The target is the bacterial phosphoribosylformylglycinamidine synthase subunit PurS.

Target sequence: MKAIVNIYLKEGVLDPQGKAVHHALQQLGFRNVEDVRVGKQIVLQLSGTMSEEEAKKEVEQMCEKLLANTVIEDYDIEIVR

Starting nanobody, numbered sequentially along the chain: QVQLVESGGGVVQPGRSLRLSCAASGFTEDTKYMGWYRQAPGKQRELVASISLRDGTINYADSVKGRFTISRDNSKNTMYLQMNSLKPEDTAVYYCATVEIIGRRRVRYWGQGTQVTVSS

Co-folded model of the target and the binder:
Amino acid sequence: MKAIVNIYLKEGVLDPQGKAVHHALQQLGFRNVEDVRVGKQIVLQLSGTMSEEEAKKEVEQMCEKLLANTVIEDYDIEIVR
Amino acid sequence: QVQLVESGGGVVQPGRSLRLSCAASGFTEDTKYMGWYRQAPGKQRELVASISLRDGTINYADSVKGRFTISRDNSKNTMYLQMNSLKPEDTAVYYCATVEIIGRRRVRYWGQGTQVTVSS
């Protein structure tokens, strides 16, 4: 069982890495890119003994306690067999 | 589908106030943010203010902090932008927006926009 956690900056939060990437793309000639936002994907390998519902609840706690900075980030969780 | 209708734009003198409204409907579980964007002539569309639908966190562009206030009336499915101490550089078309996030995809939906002109 695997949990895919997508972590992304909240809308309106400044993204300095995204700005730097956007600037670099412009310098390389990719001028039709209007904006760049950078996020993280965290893949968790879980023991197969939990239900999907149990796994999602536990991974939500991991996000709130550690994986995401919920002041500036939001997240989504997908459980995959 | 998402439907967004803005109102409240107009022509005002510098230092005056306007209140924009957005009637919004058709949200899904993937709708993560609501907000206001603006586009001045010859410029790219920029964020003005946003609300996270997950936890209610509000973010403002630096250029409007302390002057603009975003708010939401859940009972009416209406979002507002109170714009105080307006400046000529606030002149733009203002768009109500929603942001859906599905996995790694971020999709923004826009209203038709309302013109705000600040001139002496």

All structures and binding effects described here are computed predictions, and experiments might show otherwise.

Round 1 introduces N59D/R106N. Binder Asn59 rests against target Gly12, while binder Arg106 forms a salt bridge with target Glu11, hydrogen-bonds to the target's Leu9 backbone and lies near its Arg37. Computed binding goes down, and the starting nanobody remains the parent sequence. The variant cannot be placed reliably, but losing a positive partner for target Glu11 is a plausible cause.

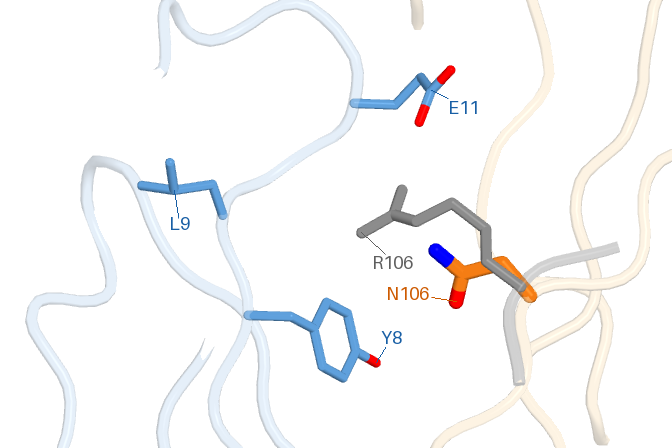
R106N overlaid on the parent pose, with the old side chain gray, the new one orange and target Tyr8, Leu9 and Glu11 blue. Dashes in these pictures mark polar contacts in a single prediction; the text counts only contacts that most of the models share.

Round 2 tests D55I/N59R, replacing the target Gly12 contact and an aspartate that pairs with target Lys10 near target Asp74. Predicted affinity decreases, and no dependable complex emerges. Both substitutions make CDR2 more positive, which may be unfavorable near that lysine.

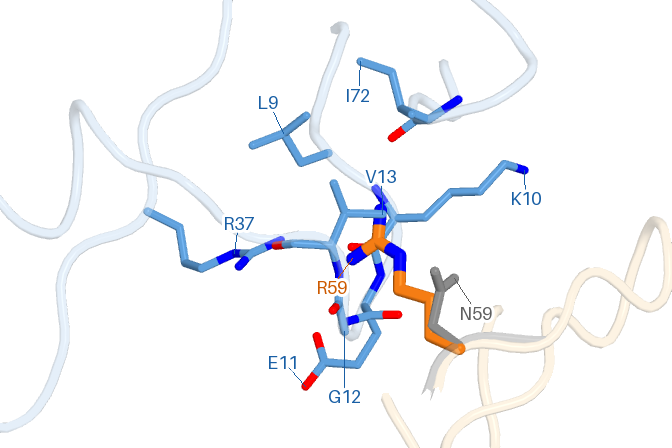
N59R overlaid on the parent pose near target Lys10, Glu11, Gly12 and Val13.

Round 3 combines R54H/N59V/R106F. Binder Arg54 forms salt bridges with target Glu64 and Asp74; the other two residues contact the target's Leu9 to Gly12 segment. The result is a predicted loss, with an uncertain binding mode. Removing two arginines probably leaves the target's carboxylates poorly compensated.

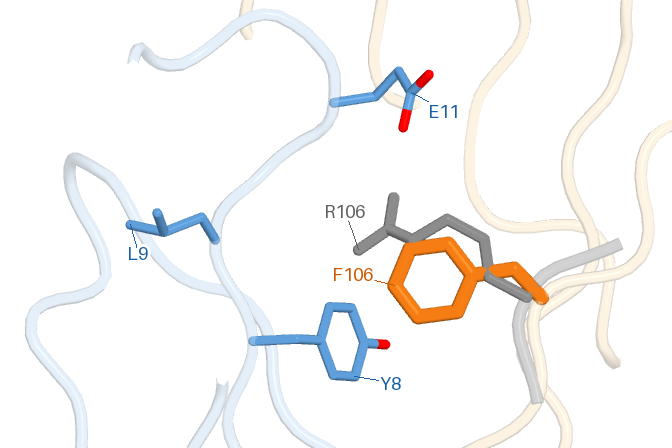
R106F overlaid on the parent pose beside target Tyr8, Leu9 and Glu11.

Round 4 makes V99I/I102R in CDR3, where Val99 touches target Glu11 and binder Ile102 has no consistent partner. Predicted affinity increases, and this variant becomes the parent sequence. Ile99 keeps the contact, Arg102 grazes target Asp76, and the binder's Gly103 backbone gains a hydrogen bond to that aspartate, although binder Arg106 loses its bond to target Leu9. Fuller packing or a shifted loop could explain the gain.

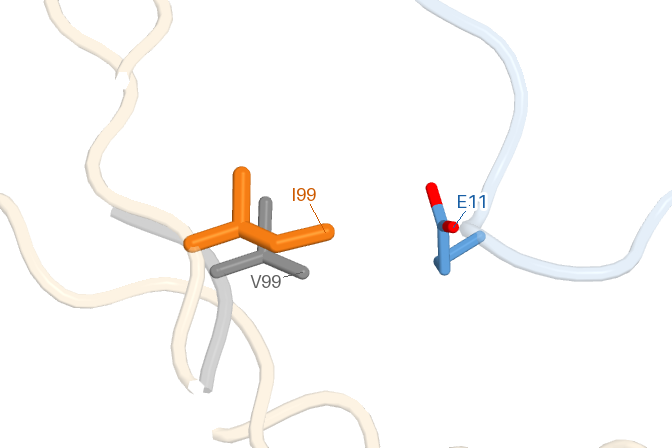
V99I beside target Glu11.

In round 5, S52R/T57N replaces a serine hydrogen-bonded to target Asp74 and a threonine lying against target Lys10. Computed binding goes down sharply. No reliable geometry is obtained, but arginine may be too bulky for the serine's place despite its complementary charge.

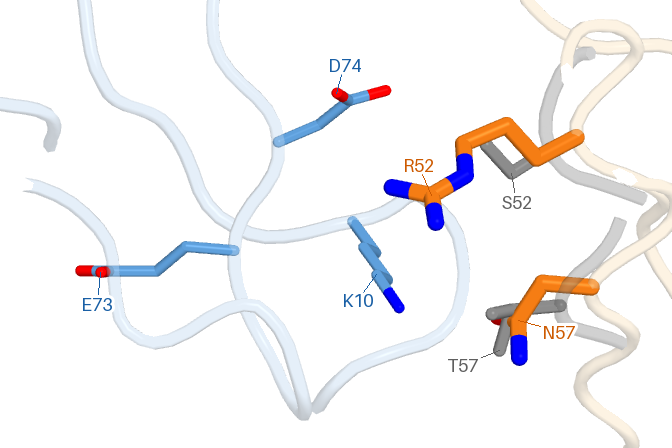
S52R/T57N near target Lys10, Glu73 and Asp74.

Round 6 introduces I101V/R104Q. Binder Ile101 contacts target Tyr8, whereas binder Arg104 makes no lasting contact. A predicted gain follows, and both substitutions are kept. Val101 still meets the tyrosine, and Gln104 lies against target Gly39 while hydrogen-bonding to the target backbone at Ile7 and Lys40. Binder Arg106 recovers its bond to target Leu9, and target Asp76 pairs with binder Lys32, as at the start, while losing the Gly103 bond. Glutamine's amide both donates and accepts hydrogen bonds, which probably suits exposed strand backbone, though its effect is not isolated.

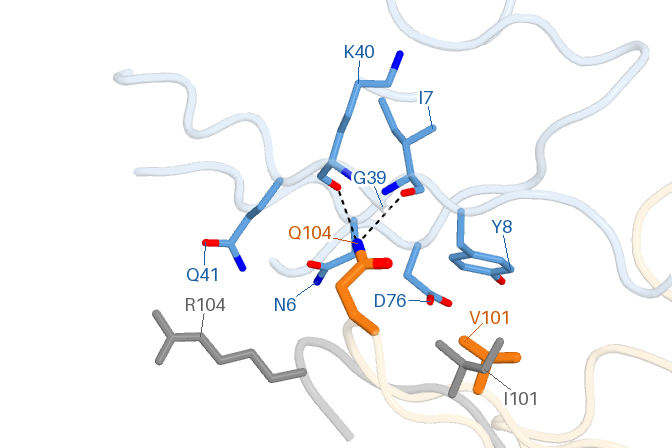
I101V/R104Q with target Ile7, Tyr8, Gly39 and Lys40.

Round 7 tests S52N/D55T/G103V. The serine bonds to target Asp74, the aspartate pairs with target Lys10, and the glycine brushes target Asn6, Tyr8 and Asp76. Predicted affinity decreases greatly, leaving the new contacts unresolved. Disrupted CDR2 polar contacts or a less flexible CDR3 could be responsible.

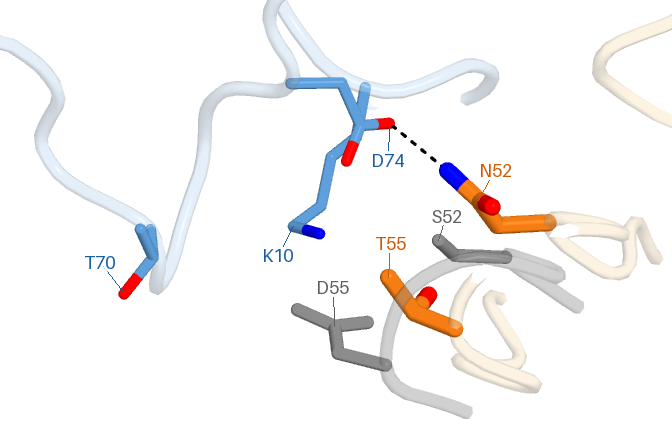
S52N/D55T near target Lys10, Thr70 and Asp74.

Round 8 applies Y33N/R54K/R106K. Both arginines form salt bridges, and Tyr33 in CDR1 lies across target Tyr8, Lys10 and Glu11 while hydrogen-bonding to target Asp74. The predicted loss is large, with no well-defined complex. Asparagine likely cannot fill the ring's space, and lysine preserves arginine's charge without its hydrogen-bonding geometry.

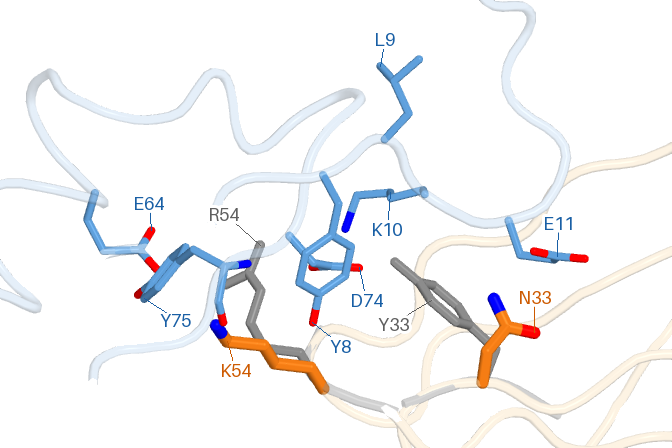
Y33N/R54K overlaid on the parent pose near target Tyr8, Lys10, Glu64 and Asp74.

Round 9 makes T57R/R105V/V107F. Of the original residues, only Thr57 has a steady partner, target Lys10. Computed binding goes up, and all three substitutions enter the parent sequence. Arg57 retains that contact, reaches target Val71 and hydrogen-bonds to the target's Thr70 backbone. Its longer reach may help, although binder Val105 and Phe107, still without stable contacts, could act through loop shape.

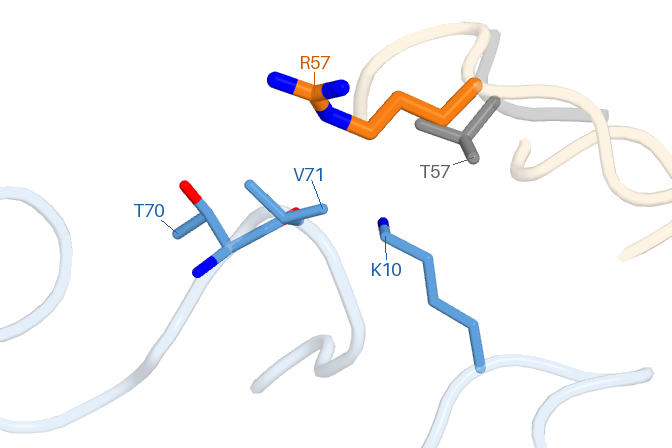
T57R with target Lys10, Thr70 and Val71.

In round 10, Y33L/R54M/R108T replaces two partners of target Asp74, along with an arginine paired with target Glu11. Predicted affinity decreases steeply. The variant has no trustworthy placement, plausibly because these uncharged side chains cannot replace the salt bridges and the tyrosine's hydrogen bond.

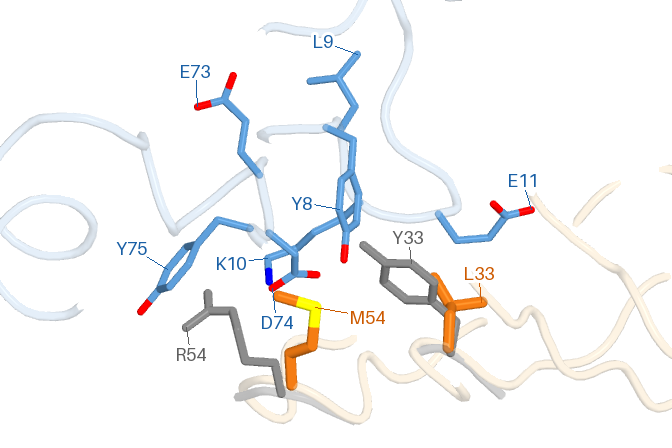
Y33L/R54M overlaid on the parent pose near target Tyr8, Lys10, Asp74 and Tyr75.

Round 11 tests I99T/Q104G. Binder Ile99 touches target Glu11, and binder Gln104, since round 9, bonds to target Asn6 as well as the backbone. A large predicted loss results. Thr99 only skims the glutamate, and Gly104 makes glancing contact with target Asn6, Tyr8 and Asp76. Binder Lys32 also loses its salt bridge, and binder Ser50 its bond to the target's Glu11 backbone, suggesting that trimming CDR3 side chains loosens the wider interface.

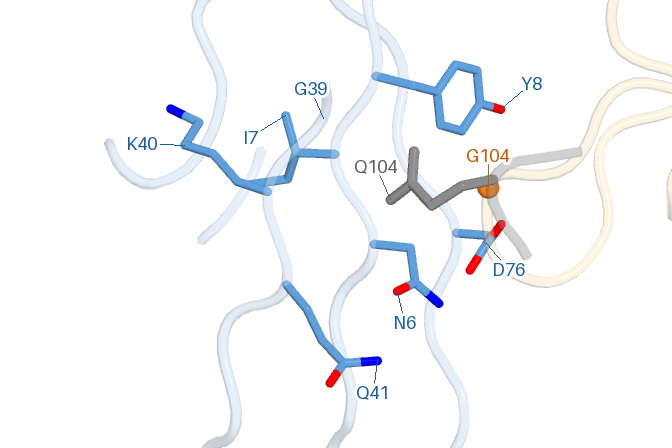
Q104G near target Asn6, Ile7, Tyr8 and Lys40.

Round 12 introduces I99R/V101M at the positions touching target Glu11 and Tyr8, respectively. Computed binding goes down markedly, and the orientation becomes uncertain. Longer side chains may crowd these sites, and the glutamate already has arginine partners.

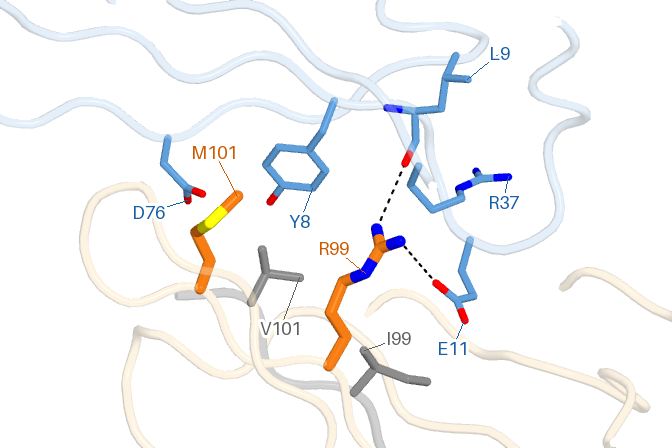
I99R/V101M near target Tyr8, Glu11 and Arg37.

Round 13, R57T/Q104R, restores two starting residues where the parent sequence bonds to target Thr70 and to target Asn6, Ile7 and Lys40. Predicted affinity decreases substantially. Thr57 touches only target Lys10, and Arg104 bonds to target Gln41 instead. The lost backbone bonds probably matter, though the two positions' shares cannot be separated.

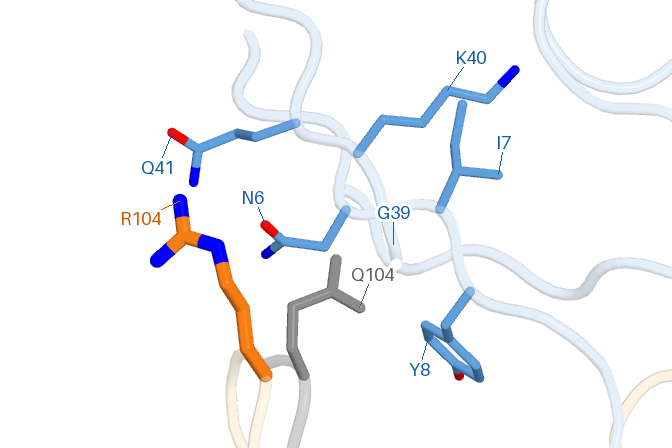
Q104R with target Asn6, Ile7, Lys40 and Gln41.

Round 14 makes N59S/Q104Y, changing the asparagine on target Gly12 and the backbone-bonding glutamine. The outcome is a large predicted loss. Ser59 bonds to the target's Glu11 backbone, while Tyr104 bonds to target Asn6 and the Lys40 backbone and lies against target Tyr8 and Gly39. These contacts do not readily explain the loss, although the bond to target Ile7 is missing.

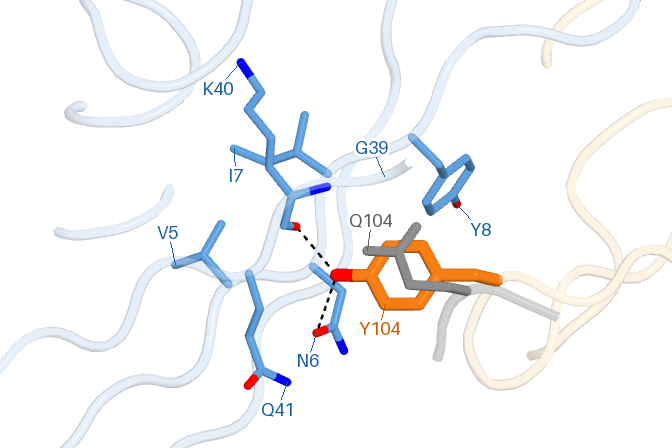
Q104Y among target Asn6, Ile7, Tyr8, Gly39 and Lys40.

In round 15, S52E/I99L alters the serine bonded to target Asp74 and the isoleucine against target Glu11. Computed binding goes far down, with no credible docking arrangement. Glu52 would probably repel the aspartate, and leucine's different branching may fit less well.

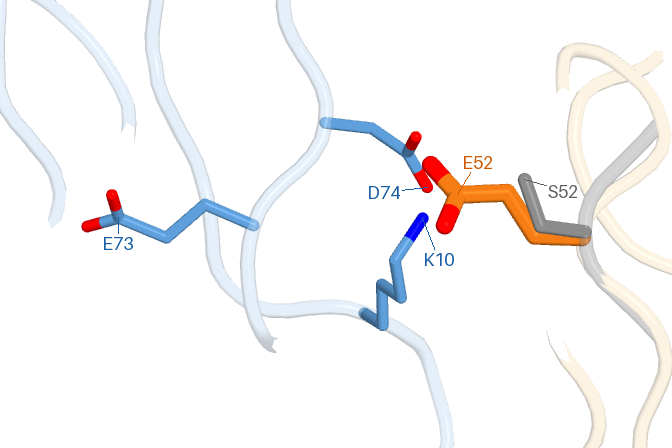
S52E overlaid on the parent pose beside target Lys10, Glu73 and Asp74.

Round 16 tests Y33L/D55E. Both original residues contact target Lys10, and the tyrosine also bonds to target Asp74. Predicted affinity decreases strongly, and contacts cannot be assigned. Leucine lacks the ring and hydroxyl, while the longer glutamate may misplace the conserved charge.

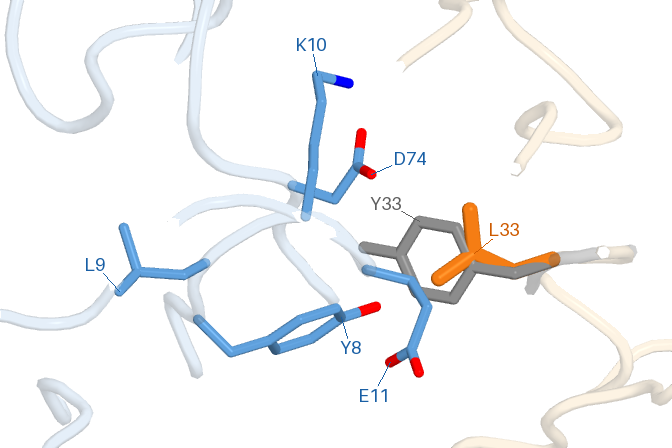
Y33L overlaid on the parent pose near target Tyr8, Lys10, Glu11 and Asp74.

Round 17 introduces S52D/Q104H, replacing hydrogen-bond partners of target Asp74 and of the target's strand backbone. There is a large predicted loss and no settled binding mode. Asp52 would likely face a like charge, and histidine may not reproduce glutamine's bonding geometry.

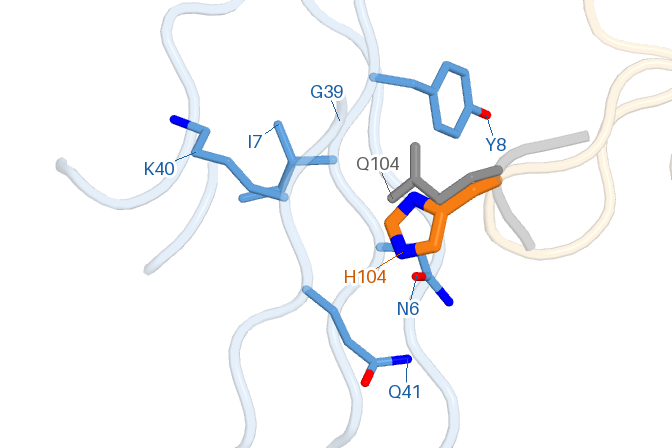
Q104H overlaid on the parent pose near target Asn6, Ile7 and Lys40.

Round 18 combines K32H/R57D/V101W. The lysine pairs with target Asp76, the arginine contacts target Lys10, Thr70 and Val71, and the valine meets target Tyr8. Computed binding goes down heavily. With the complex unresolved, a lost salt bridge, shorter reach at position 57 and tryptophan's bulk are all possible causes.

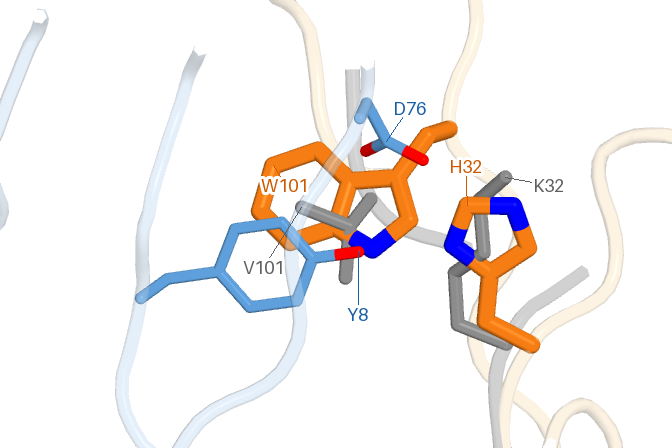
K32H/V101W overlaid on the parent pose beside target Tyr8 and Asp76.

The best design is the round 9 sequence, carrying T57R/V99I/I101V/I102R/R104Q/R105V/V107F. Its predicted affinity is far above that of the start, and its interface is modelled with confidence.

Final sequence: QVQLVESGGGVVQPGRSLRLSCAASGFTEDTKYMGWYRQAPGKQRELVASISLRDGRINYADSVKGRFTISRDNSKNTMYLQMNSLKPEDTAVYYCATIEVRGQVRFRYWGQGTQVTVSS

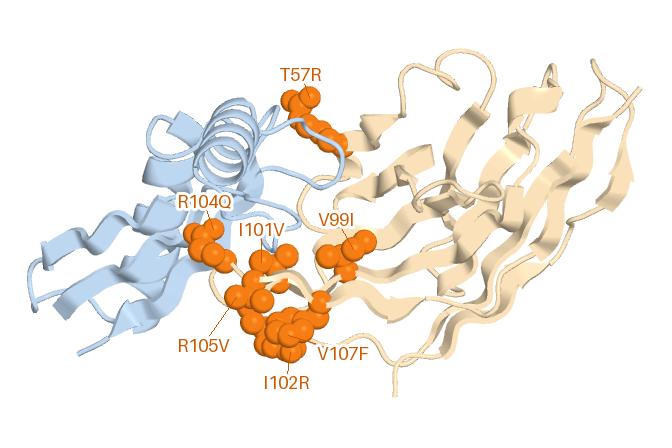
The final complex, with the target pale blue, the binder pale orange and side chains that differ from the start as orange spheres.

The predictions favor a binder that surrounds target Glu11 and Asp74 with hydrogen-bond donors and positive charge. Binder Tyr37, Ser50, Arg106 and Arg108 engage the glutamate, and binder Tyr33, Ser52 and Arg54 engage the aspartate. Alongside them, binder Lys32 and Asp55 complement target Asp76 and Lys10. The favored design also reaches the target backbone, through a long arginine at 57 and a glutamine amide at 104, and keeps compact, branched hydrophobic residues at 99 and 101.

Because substitutions were always made together, preferences at individual positions are inferences. The predictions disfavor variants that remove the Tyr33 ring or the salt-bridging arginines, put larger or charged residues at 52, place long or bulky side chains at 99 and 101, or replace Gln104.